Engineer: A loop tryptophan marks this site on the target, an acyltransferase from Cyanobacteriota. The binder is a nanobody, numbered sequentially rather than by an antibody scheme.

Target: MRYQISCPGLPLAVYREVAAHLRQVTGVKADLLPQTSQQFDYNQSQVGGLWIEYGETADKVERERVKQILSYYQNRYGAWEEDTSDGEPQLT

Starting nanobody: QVQLVESGGGLVQAGGSLRLSCAASGRTDSINRVGWFRQAPGKERESVAAINWRNGRTHYADSVKGRFTISRDNSKNTVYLQMNSLKPEDTAVYYCAALERFSGSRFEDYAYWGQGTQVTVSS

This is the structural model for those sequences.
């Protein structure tokens, strides 16, 4: 199942770099999310974020590698915000 | 590794109040969200409330809205569940659980669970 992350103001080139690194991890899929606003906002990124999905072959080691990649970019560019649908807690 | 310990359960009459605590220790900087769950005998475990560790945003099951409040002490690694206007149907074992950052967003993605604390609401 997918989850989404974003970093306000992160450049498109950096989002592409992050996605490329994540895709190199076995069993991990990732790609950019389009900006969802219908109106342009020059103070915001043109990319709405990234989605990430762990497949069957992405176990503990691969998931830890993803966390390490994301921590690297967080330290350089700012905190990742996770869209976990913080509304109601998710049930299976 | 994150360890969670619940406390504060007990017996209370209907209409009463109780406050549960969930003390987190270990790598608490890796936590994204803490949730309270409950399980009555013979029923499936259900979500009650959750708090985002990073931004403090809260969410509640419909059955507890307006009666229960989840909160976190900013200076501590402790999450609280204030339960007011308790009803007999709130009787259950209450668990806290933690969702790590970058682990997903679903119930099965919660990796750390406390041992549970019993809440019994008598008529």
């Amino acid at each position: 199942m997918r989850y989404q992350i974003s970093c306000p103001g992160l450049p498109l080139a950096v989002y592409r770099e992050v996605a490329a690194h994540l895709r190199q991890v076995t069993g991990v899929k990732a790609d950019l999310l389009p900006q969802t606003s219908q109106q342009f906002d020059y103070n915001q990124s043109q990319v709405g974020g990234l989605w990430i999905e762990y497949g069957e072959t992405a176990d503990k080691v691969e998931r830890e590698r993803v966390k390490q990649i994301l921590s690297y970019y967080q330290n350089r560019y700012g905190a990742w915000e996770e869209d976990t649908s913080d509304g109601e807690p998710q049930l299976t | 590794q994150v360890q969670l310990v619940e406390s504060g359960g007990g017996l209370v009459q209907a209409g009463g109040s109780l406050r549960l605590s969930c003390a987190a220790s270990g790598r608490t900087d890796s936590i994204n969200r803490v949730g309270w769950f409950r399980q009555a005998p013979g029923k499936e475990r259900e979500s009650v409330a959750a708090i985002n560790w990073r931004n403090g945003r809260t969410h509640y099951a419909d059955s507890v809205k307006g009666r229960f409040t989840i909160s976190r002490d900013n200076s501590k690694n402790t999450v609280y569940l204030q339960m007011n206007s308790l009803k007999p149907e709130d009787t259950a074992v209450y668990y806290c659980a933690a969702l790590e950052r970058f682990s997903g967003s679903r119930f099965e993605d919660y990796a750390y669970w406390g041992q549970g604390t019993q809440v019994t609401v008598s008529s």

How do they meet?

Analyst: Every structure and outcome here is computed, with nothing measured in a lab. That tryptophan, target W80, joins target Y3, I5, K67, L70 and E82 around binder F102 in CDR3. Nearby, binder E100 pairs with target K67, while binder F107 lies along the target's C-terminal tail.

Engineer: What do R101L, G104N and R106Y do to affinity?

Analyst: They lower predicted affinity sharply. Binder R101 makes a salt bridge with target E82 and hydrogen bonds to target Q74 and the W80 backbone, which leucine's side chain cannot do. G104 grazes target Y3, and R106 rests on target M1. The mutant has no reliable pose, so the cause stays uncertain.

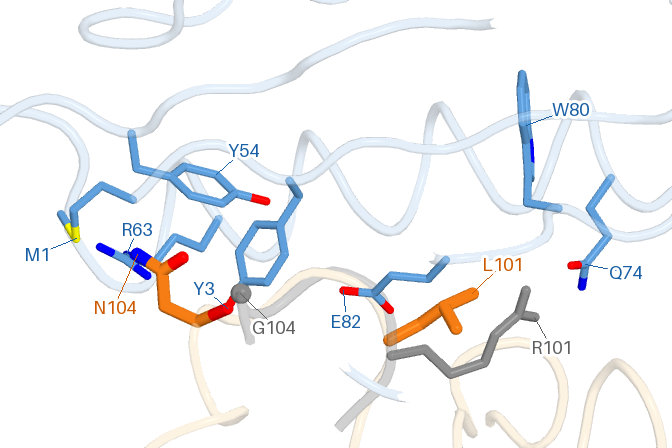
R101L and G104N near target Y3, Q74, W80 and E82, with old side chains gray, new ones orange and target residues blue. Each close-up shows one of several predicted models, with close polar atoms joined by dashes; a bond that most other predictions lack is treated as absent in the text.

Engineer: Might the S103W, E108L mutant be expected to bind more poorly?

Analyst: Yes, much poorer binding is expected. Binder S103 skims target Y3, Y54, R63 and K67, and E108 lies against target T92. No dependable pose emerges, perhaps because tryptophan overfills the serine's space.

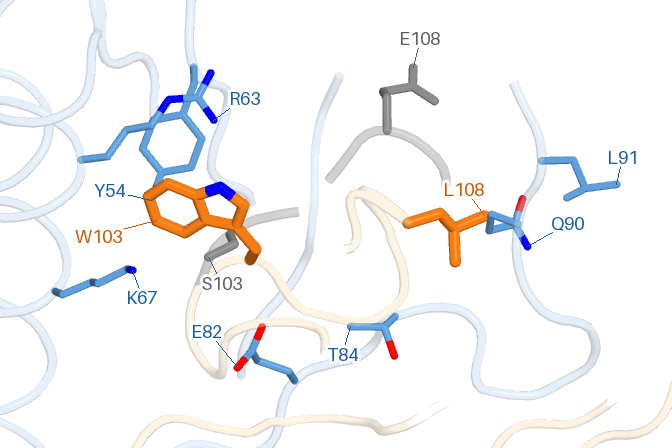
S103W and E108L laid onto the reference pose, near target Y54, R63, K67 and L91.

Engineer: Would G56L, R106E and E108K count as affinity-maturing?

Analyst: Yes, they mature predicted affinity, and this mutant becomes the reference. Where binder R106 only rests on target M1, E106 hydrogen-bonds to its backbone, and an acid may suit the chain's amino terminus. L56 and K108 make no lasting contact. Binder F107 gains packing on target T92, while H59 loses its bond to the target G87 backbone. No single mutation can take the credit.

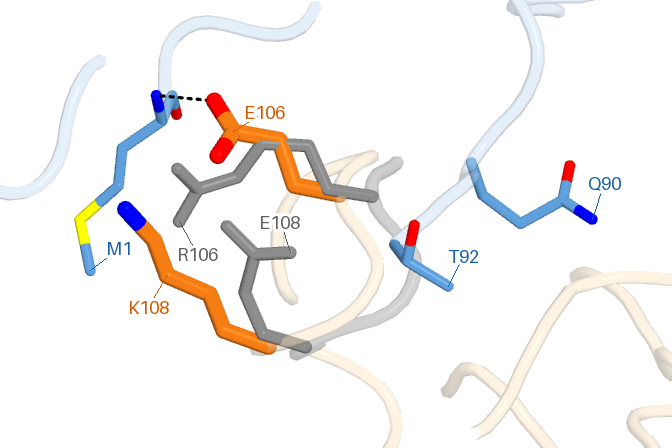
R106E and E108K with target M1, Q90 and T92.

Engineer: How do R57T, H59A and K108V affect affinity?

Analyst: Modelled affinity falls steeply. In the reference, binder R57 pairs with target D83, and both R57 and H59 lean on target S85. The mutant cannot be placed with confidence, but shorter, uncharged side chains plausibly give up that hold. K108 has no stable contact to lose.

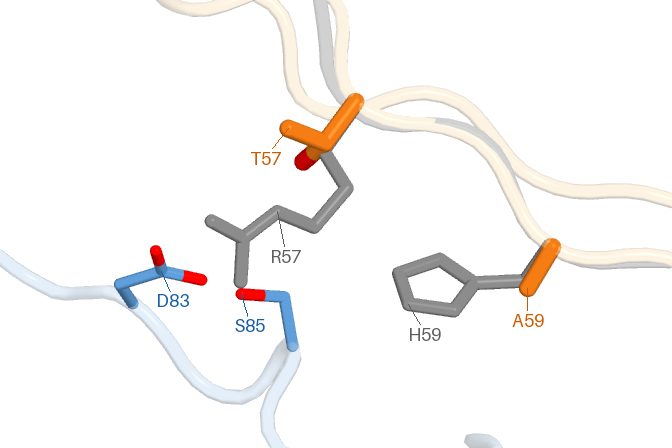
H59A and R57T laid onto the reference pose, beside target D83 and S85.

Engineer: Should N32L with R33I bind more poorly?

Analyst: Yes, it is predicted to bind far worse, with no settled pose. In CDR1, binder N32 touches target E82, and R33 hydrogen-bonds to target T84 and Q90. Hydrocarbon side chains probably suit this polar stretch badly.

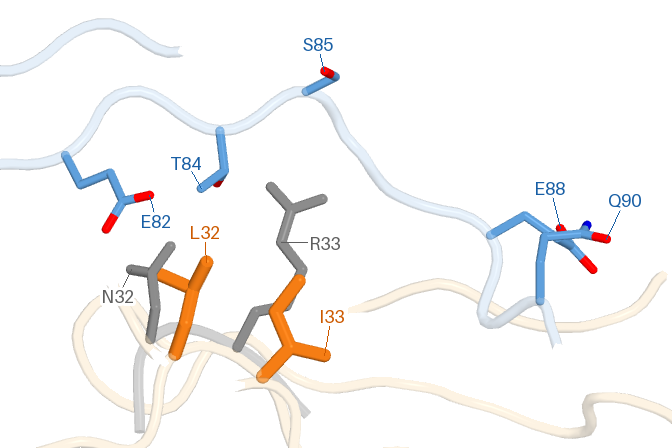
R33I and N32L with target E82, T84 and Q90.

Engineer: Would N55T with S103R mature affinity?

Analyst: No, it erodes predicted affinity badly. Binder N55 only brushes target D83, but S103 now hydrogen-bonds to target K67. Arginine would bring bulk and positive charge beside that lysine, although there is no trustworthy pose to confirm repulsion.

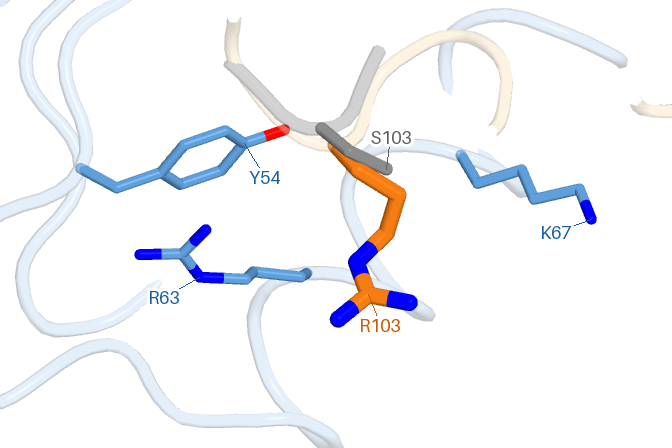
S103R with target Y54, R63 and K67.

Engineer: What do I51L and F107V do to affinity?

Analyst: They raise predicted affinity, giving a new reference. Binder F107 has a backbone hydrogen bond with target Q90 and lies against target L91 and T92, whereas V107 holds no steady contact. Neither residue at binder position 51 engages the target, so the contacts don't explain the gain.

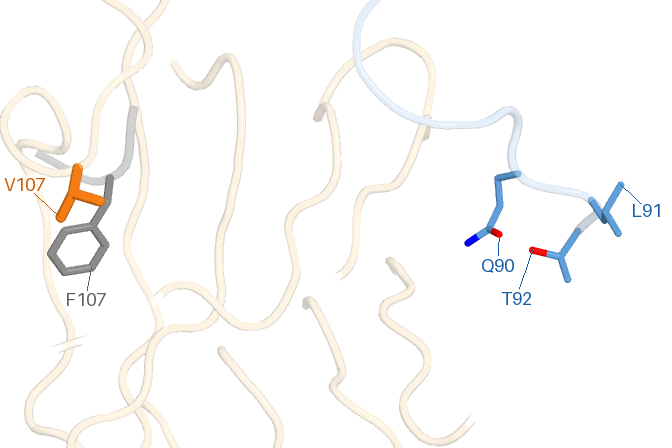
F107V with target Q90, L91 and T92.

Engineer: Might L56G with E106R be expected to weaken binding?

Analyst: Yes, weaker binding is expected. Binder R106 touches target M1 and Q90 but lacks the bond from E106 to the M1 backbone. The pose shifts, and binder K108 moves away from the like-charged target R63, apparently too little to compensate. Binder position 56 stays out of contact, though glycine could loosen its loop.

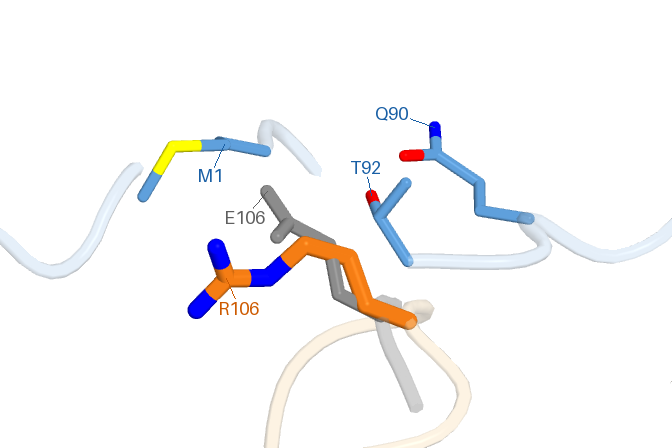
E106R with target M1, Q90 and T92.

Engineer: Is N32H with G104T an affinity-maturing change?

Analyst: No, computed affinity drops greatly, and the pose is unresolved. Binder N32 hydrogen-bonds to target E82, and G104 lies at the edge of target Y3 and Y54. Histidine may misalign that bond, or branched threonine may not fit where glycine does.

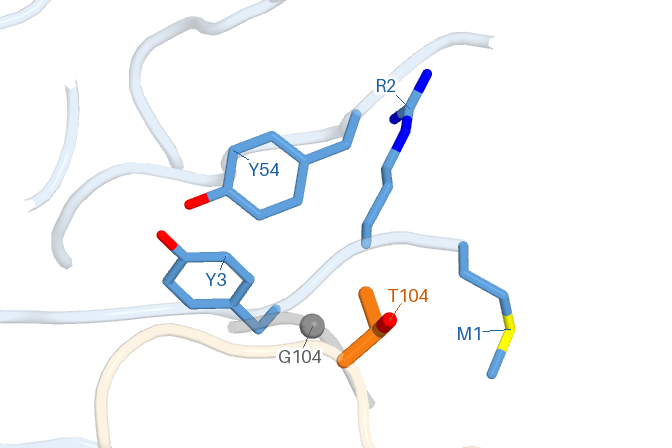
G104T with target M1, R2, Y3 and Y54.

Engineer: What happens to affinity with T58V, F102N and S103R?

Analyst: It is predicted to fall heavily, with no convincing pose. Binder F102 sets its ring in the largely hydrophobic patch around target W80, while its backbone bonds to target Y3, Y54 and E82. Small, polar asparagine would probably leave that patch uncovered. The S103 backbone bonds to target R63, an awkward neighbour for another arginine. T58 makes no regular contact.

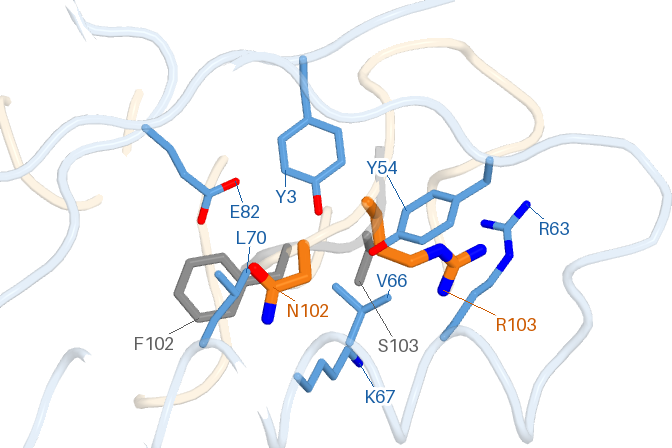
F102N and S103R laid onto the reference pose, near target Y3, R63, K67 and L70.

Engineer: Might the R101H, G104S mutant bind less well?

Analyst: Yes, far weaker binding is expected. Histidine is shorter than binder R101 and mostly neutral, so it is unlikely to keep the links to target Q74, W80 and E82. Serine adds a side chain where G104 grazes target Y3 and Y54. The mutant's placement is uncertain, and either mutation could contribute.

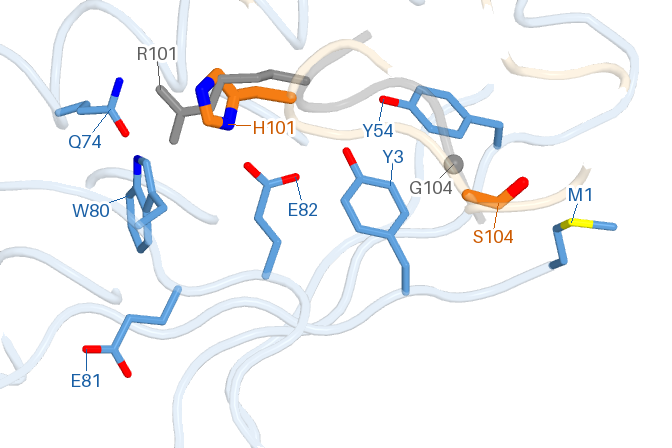
R101H and G104S with target Y3, Q74, W80 and E82.

Engineer: Would R57G, E100Y and S103E mature affinity?

Analyst: No, they severely erode modelled affinity and leave no reliable pose. Tyrosine cannot keep the salt bridge from binder E100 to target K67. Glutamate at 103 might seem suited to target R63, but tryptophan and arginine there also accompany large losses, so size may matter more than charge. R57 has no consistent contact in this reference.

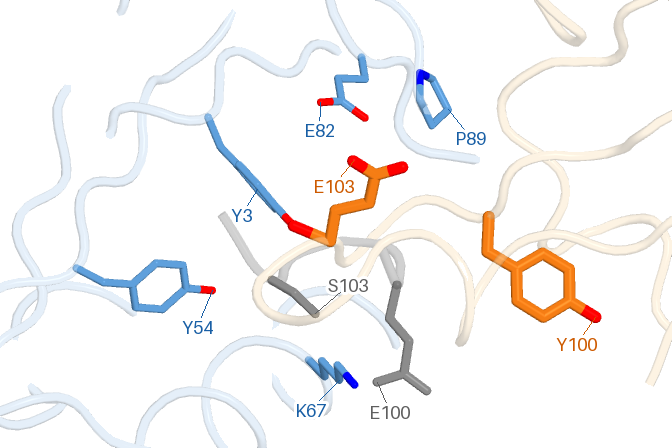
S103E and E100Y with target Y3, Y54 and K67.

Engineer: What do L56W and E106Y do to affinity?

Analyst: They lower predicted affinity substantially. Binder Y106 keeps the bond to the target M1 backbone and adds packing on target Q90, while W56, like leucine, stays unengaged. Elsewhere, binder R101 loses its bond to target Q74. The contacts explain little here, but the M1 bond alone is evidently not enough.

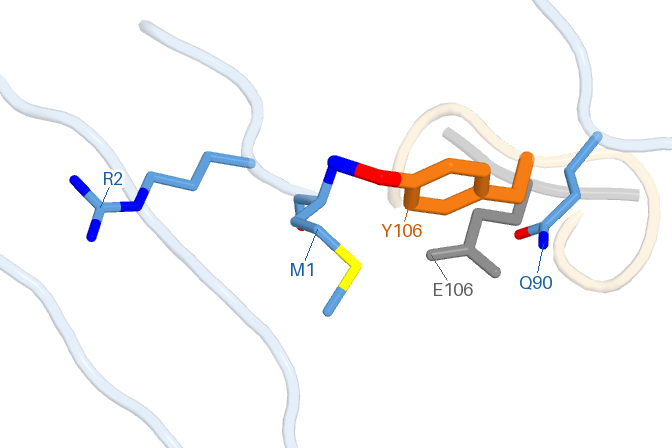
E106Y with target M1, R2 and Q90.

Engineer: Should L56G, E106R and V107F together bind more poorly?

Analyst: Yes, much more poorly, by prediction. Binder R106 swaps the bond to target M1 for one to the target Y54 backbone, and sits near the positive target R63. G56 stays out of contact, and F107 regains target Q90 and L91. The loss exceeds that from L56G and E106R alone, so valine seems preferable at 107 in this background, despite touching less.

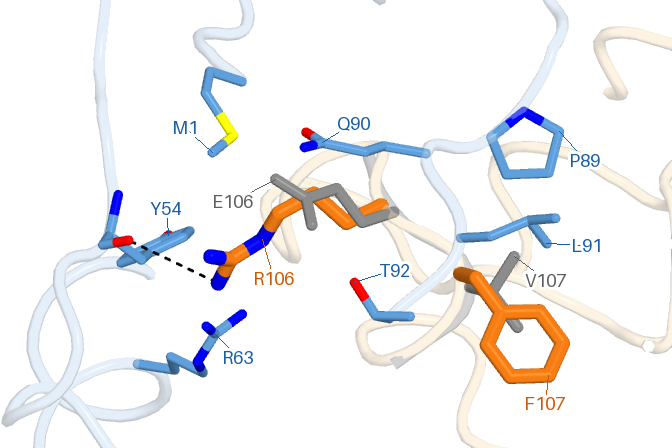
E106R and V107F with target M1, Y54, R63, Q90 and L91.

Engineer: Would L56G, R101M and S105G be considered affinity-maturing?

Analyst: No, they erode predicted affinity. Binder M101 merely brushes target K67, W80 and E82, without arginine's salt bridge or hydrogen bonds, and F102 loses its packing on target E82. G56 skims target Q90, and position 105 remains marginal near target M1. The lost polar bonds are a plausible cause, though a pose survives without them.

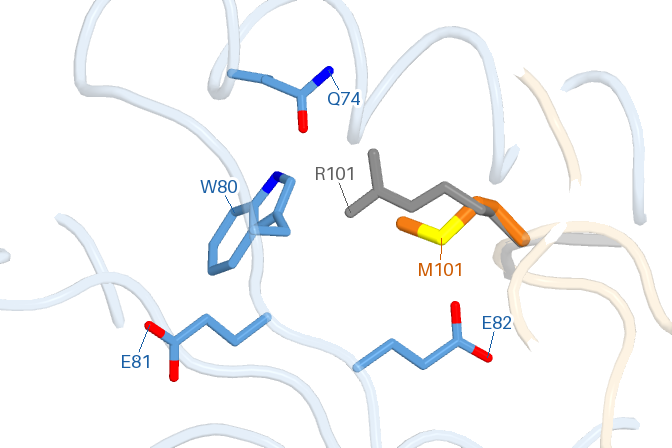
R101M with target Q74, W80, E81 and E82.

Engineer: How do R33L, R54E and F102I change affinity?

Analyst: Computed affinity is far lower, with no credible pose. Binder R33 and R54 have no steady contacts in this reference, so suspicion falls on F102I: branched isoleucine may not cover target Y3, I5, L70 and W80 as a flat ring does. Losing positive charge against an acidic target tail could also matter.

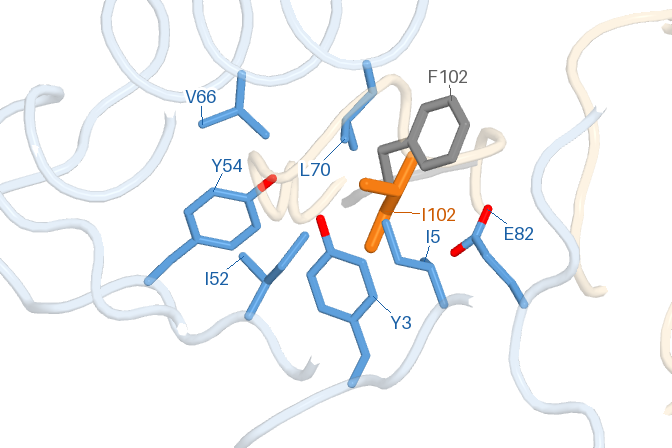
F102I laid onto the reference pose, near target Y3, I5, Y54 and L70.

Engineer: Might N52H with T58Y be expected to bind more poorly?

Analyst: No, it is predicted to bind better, and it becomes the reference. Binder N52 hardly reaches target E82, whereas H52 lies against target T84 and D86 and hydrogen-bonds to D86. Y58, unlike threonine, rests on target E88 and Q90 and pairs backbones with E88. The pose shifts, adding bonds from binder N55 to target T84 and from the L56 backbone to target Q90. This grip on the tail seems to outweigh the lost bond from R101 to target Q74, and the lost packing of N32 on target E82 and F102 on target K67.

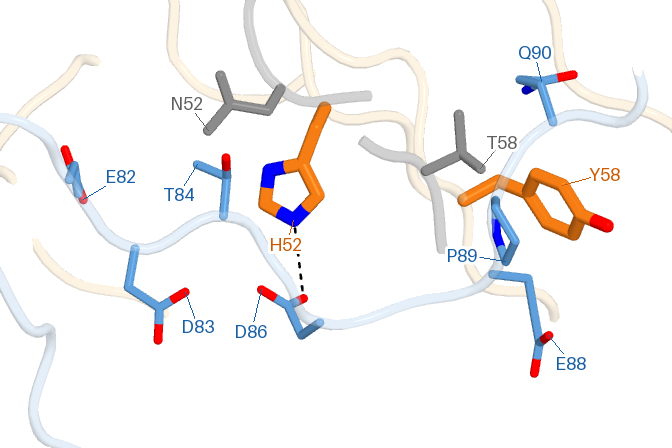
T58Y and N52H with target T84, D86, E88 and Q90.

Engineer: Would N32K with S105M mature affinity?

Analyst: No, modelled affinity erodes sharply. Binder K32 turns a hydrogen bond with target E82 into a salt bridge, and M105 settles against target M1, which serine only grazes. However, binder H52 lets go of target D86, and N55 loses a bond to target T84. The local gains may come at the expense of CDR2.

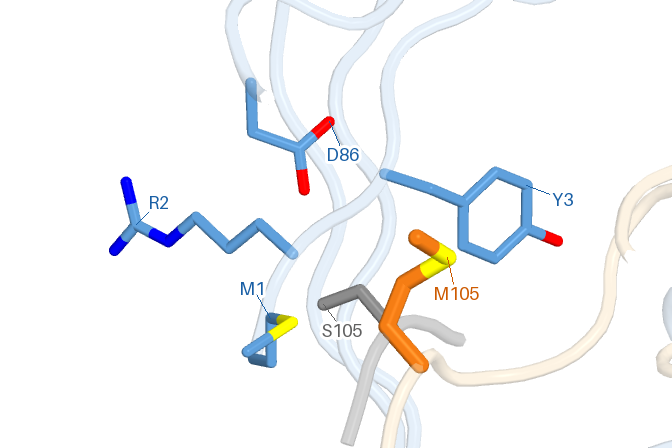
S105M with target M1, R2, Y3 and D86.

Engineer: What do E106D and D109E do to affinity?

Analyst: They lower predicted affinity greatly, despite conserving charge. The shorter binder D106 no longer holds target M1, and the longer E109 loses the salt bridge that D109 makes with target R63. Binder H52 and H59 also lose packing on target D86, and K108 its bond to the target Y54 backbone, though F102 regains target K67. Side-chain length appears to matter at one or both positions.

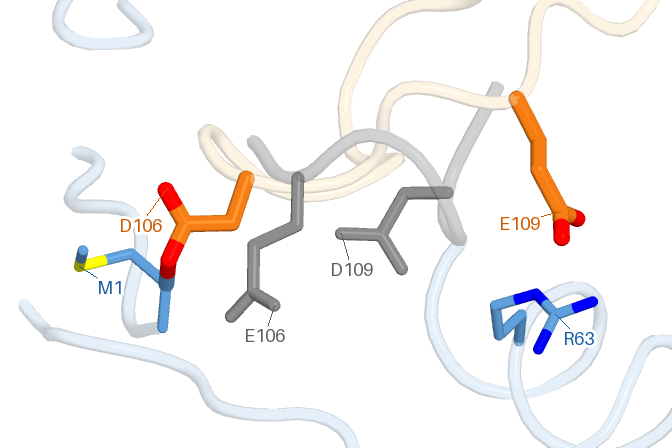
E106D and D109E with target M1 and R63.

Engineer: Which design is best overall?

Analyst: The one carrying I51L, N52H, G56L, T58Y, R106E, F107V and E108K. It is predicted to bind far better than the start, with moderate confidence in its interface.

Its sequence: QVQLVESGGGLVQAGGSLRLSCAASGRTDSINRVGWFRQAPGKERESVAALHWRNLRYHYADSVKGRFTISRDNSKNTVYLQMNSLKPEDTAVYYCAALERFSGSEVKDYAYWGQGTQVTVSS

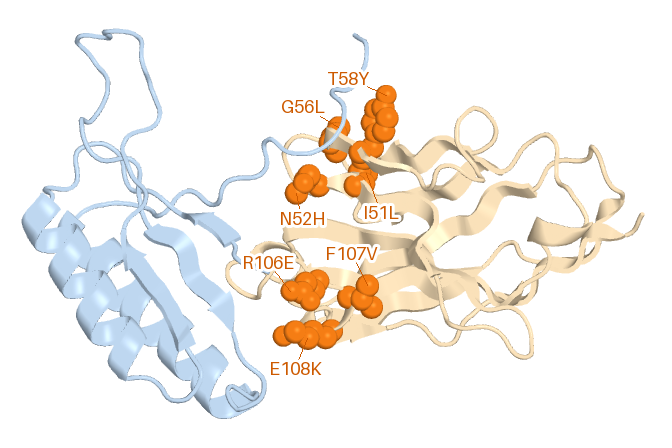
The whole final complex, target pale blue and binder pale orange, with side chains that differ from the start as orange spheres.

Engineer: What does this target want from a binder?

Analyst: Because the mutations come in groups, each preference is an inference. In CDR3, the predictions favor aromatic F102 on the target's Y3, I5, L70 and W80 patch, with R101 donating a hydrogen bond to the W80 backbone. They favor acids of suitable reach around it: binder E100 for target K67, E106 for target M1 and D109 for target R63. In CDR1, polar N32 and R33 meet target E82 and D86. In CDR2, binder H52, N55, R57, Y58 and H59 hold the target's tail from T84 to Q90 through hydrogen bonds and packing, helped by L56.

The predictions disfavor enlarging binder positions 103 to 105, replacing the ring at 102, putting arginine at 106 and stripping polar groups from the loops facing the acidic tail. They also argue against assuming that a charge-preserving swap is harmless, or that a new contact is worth disturbing the existing ones.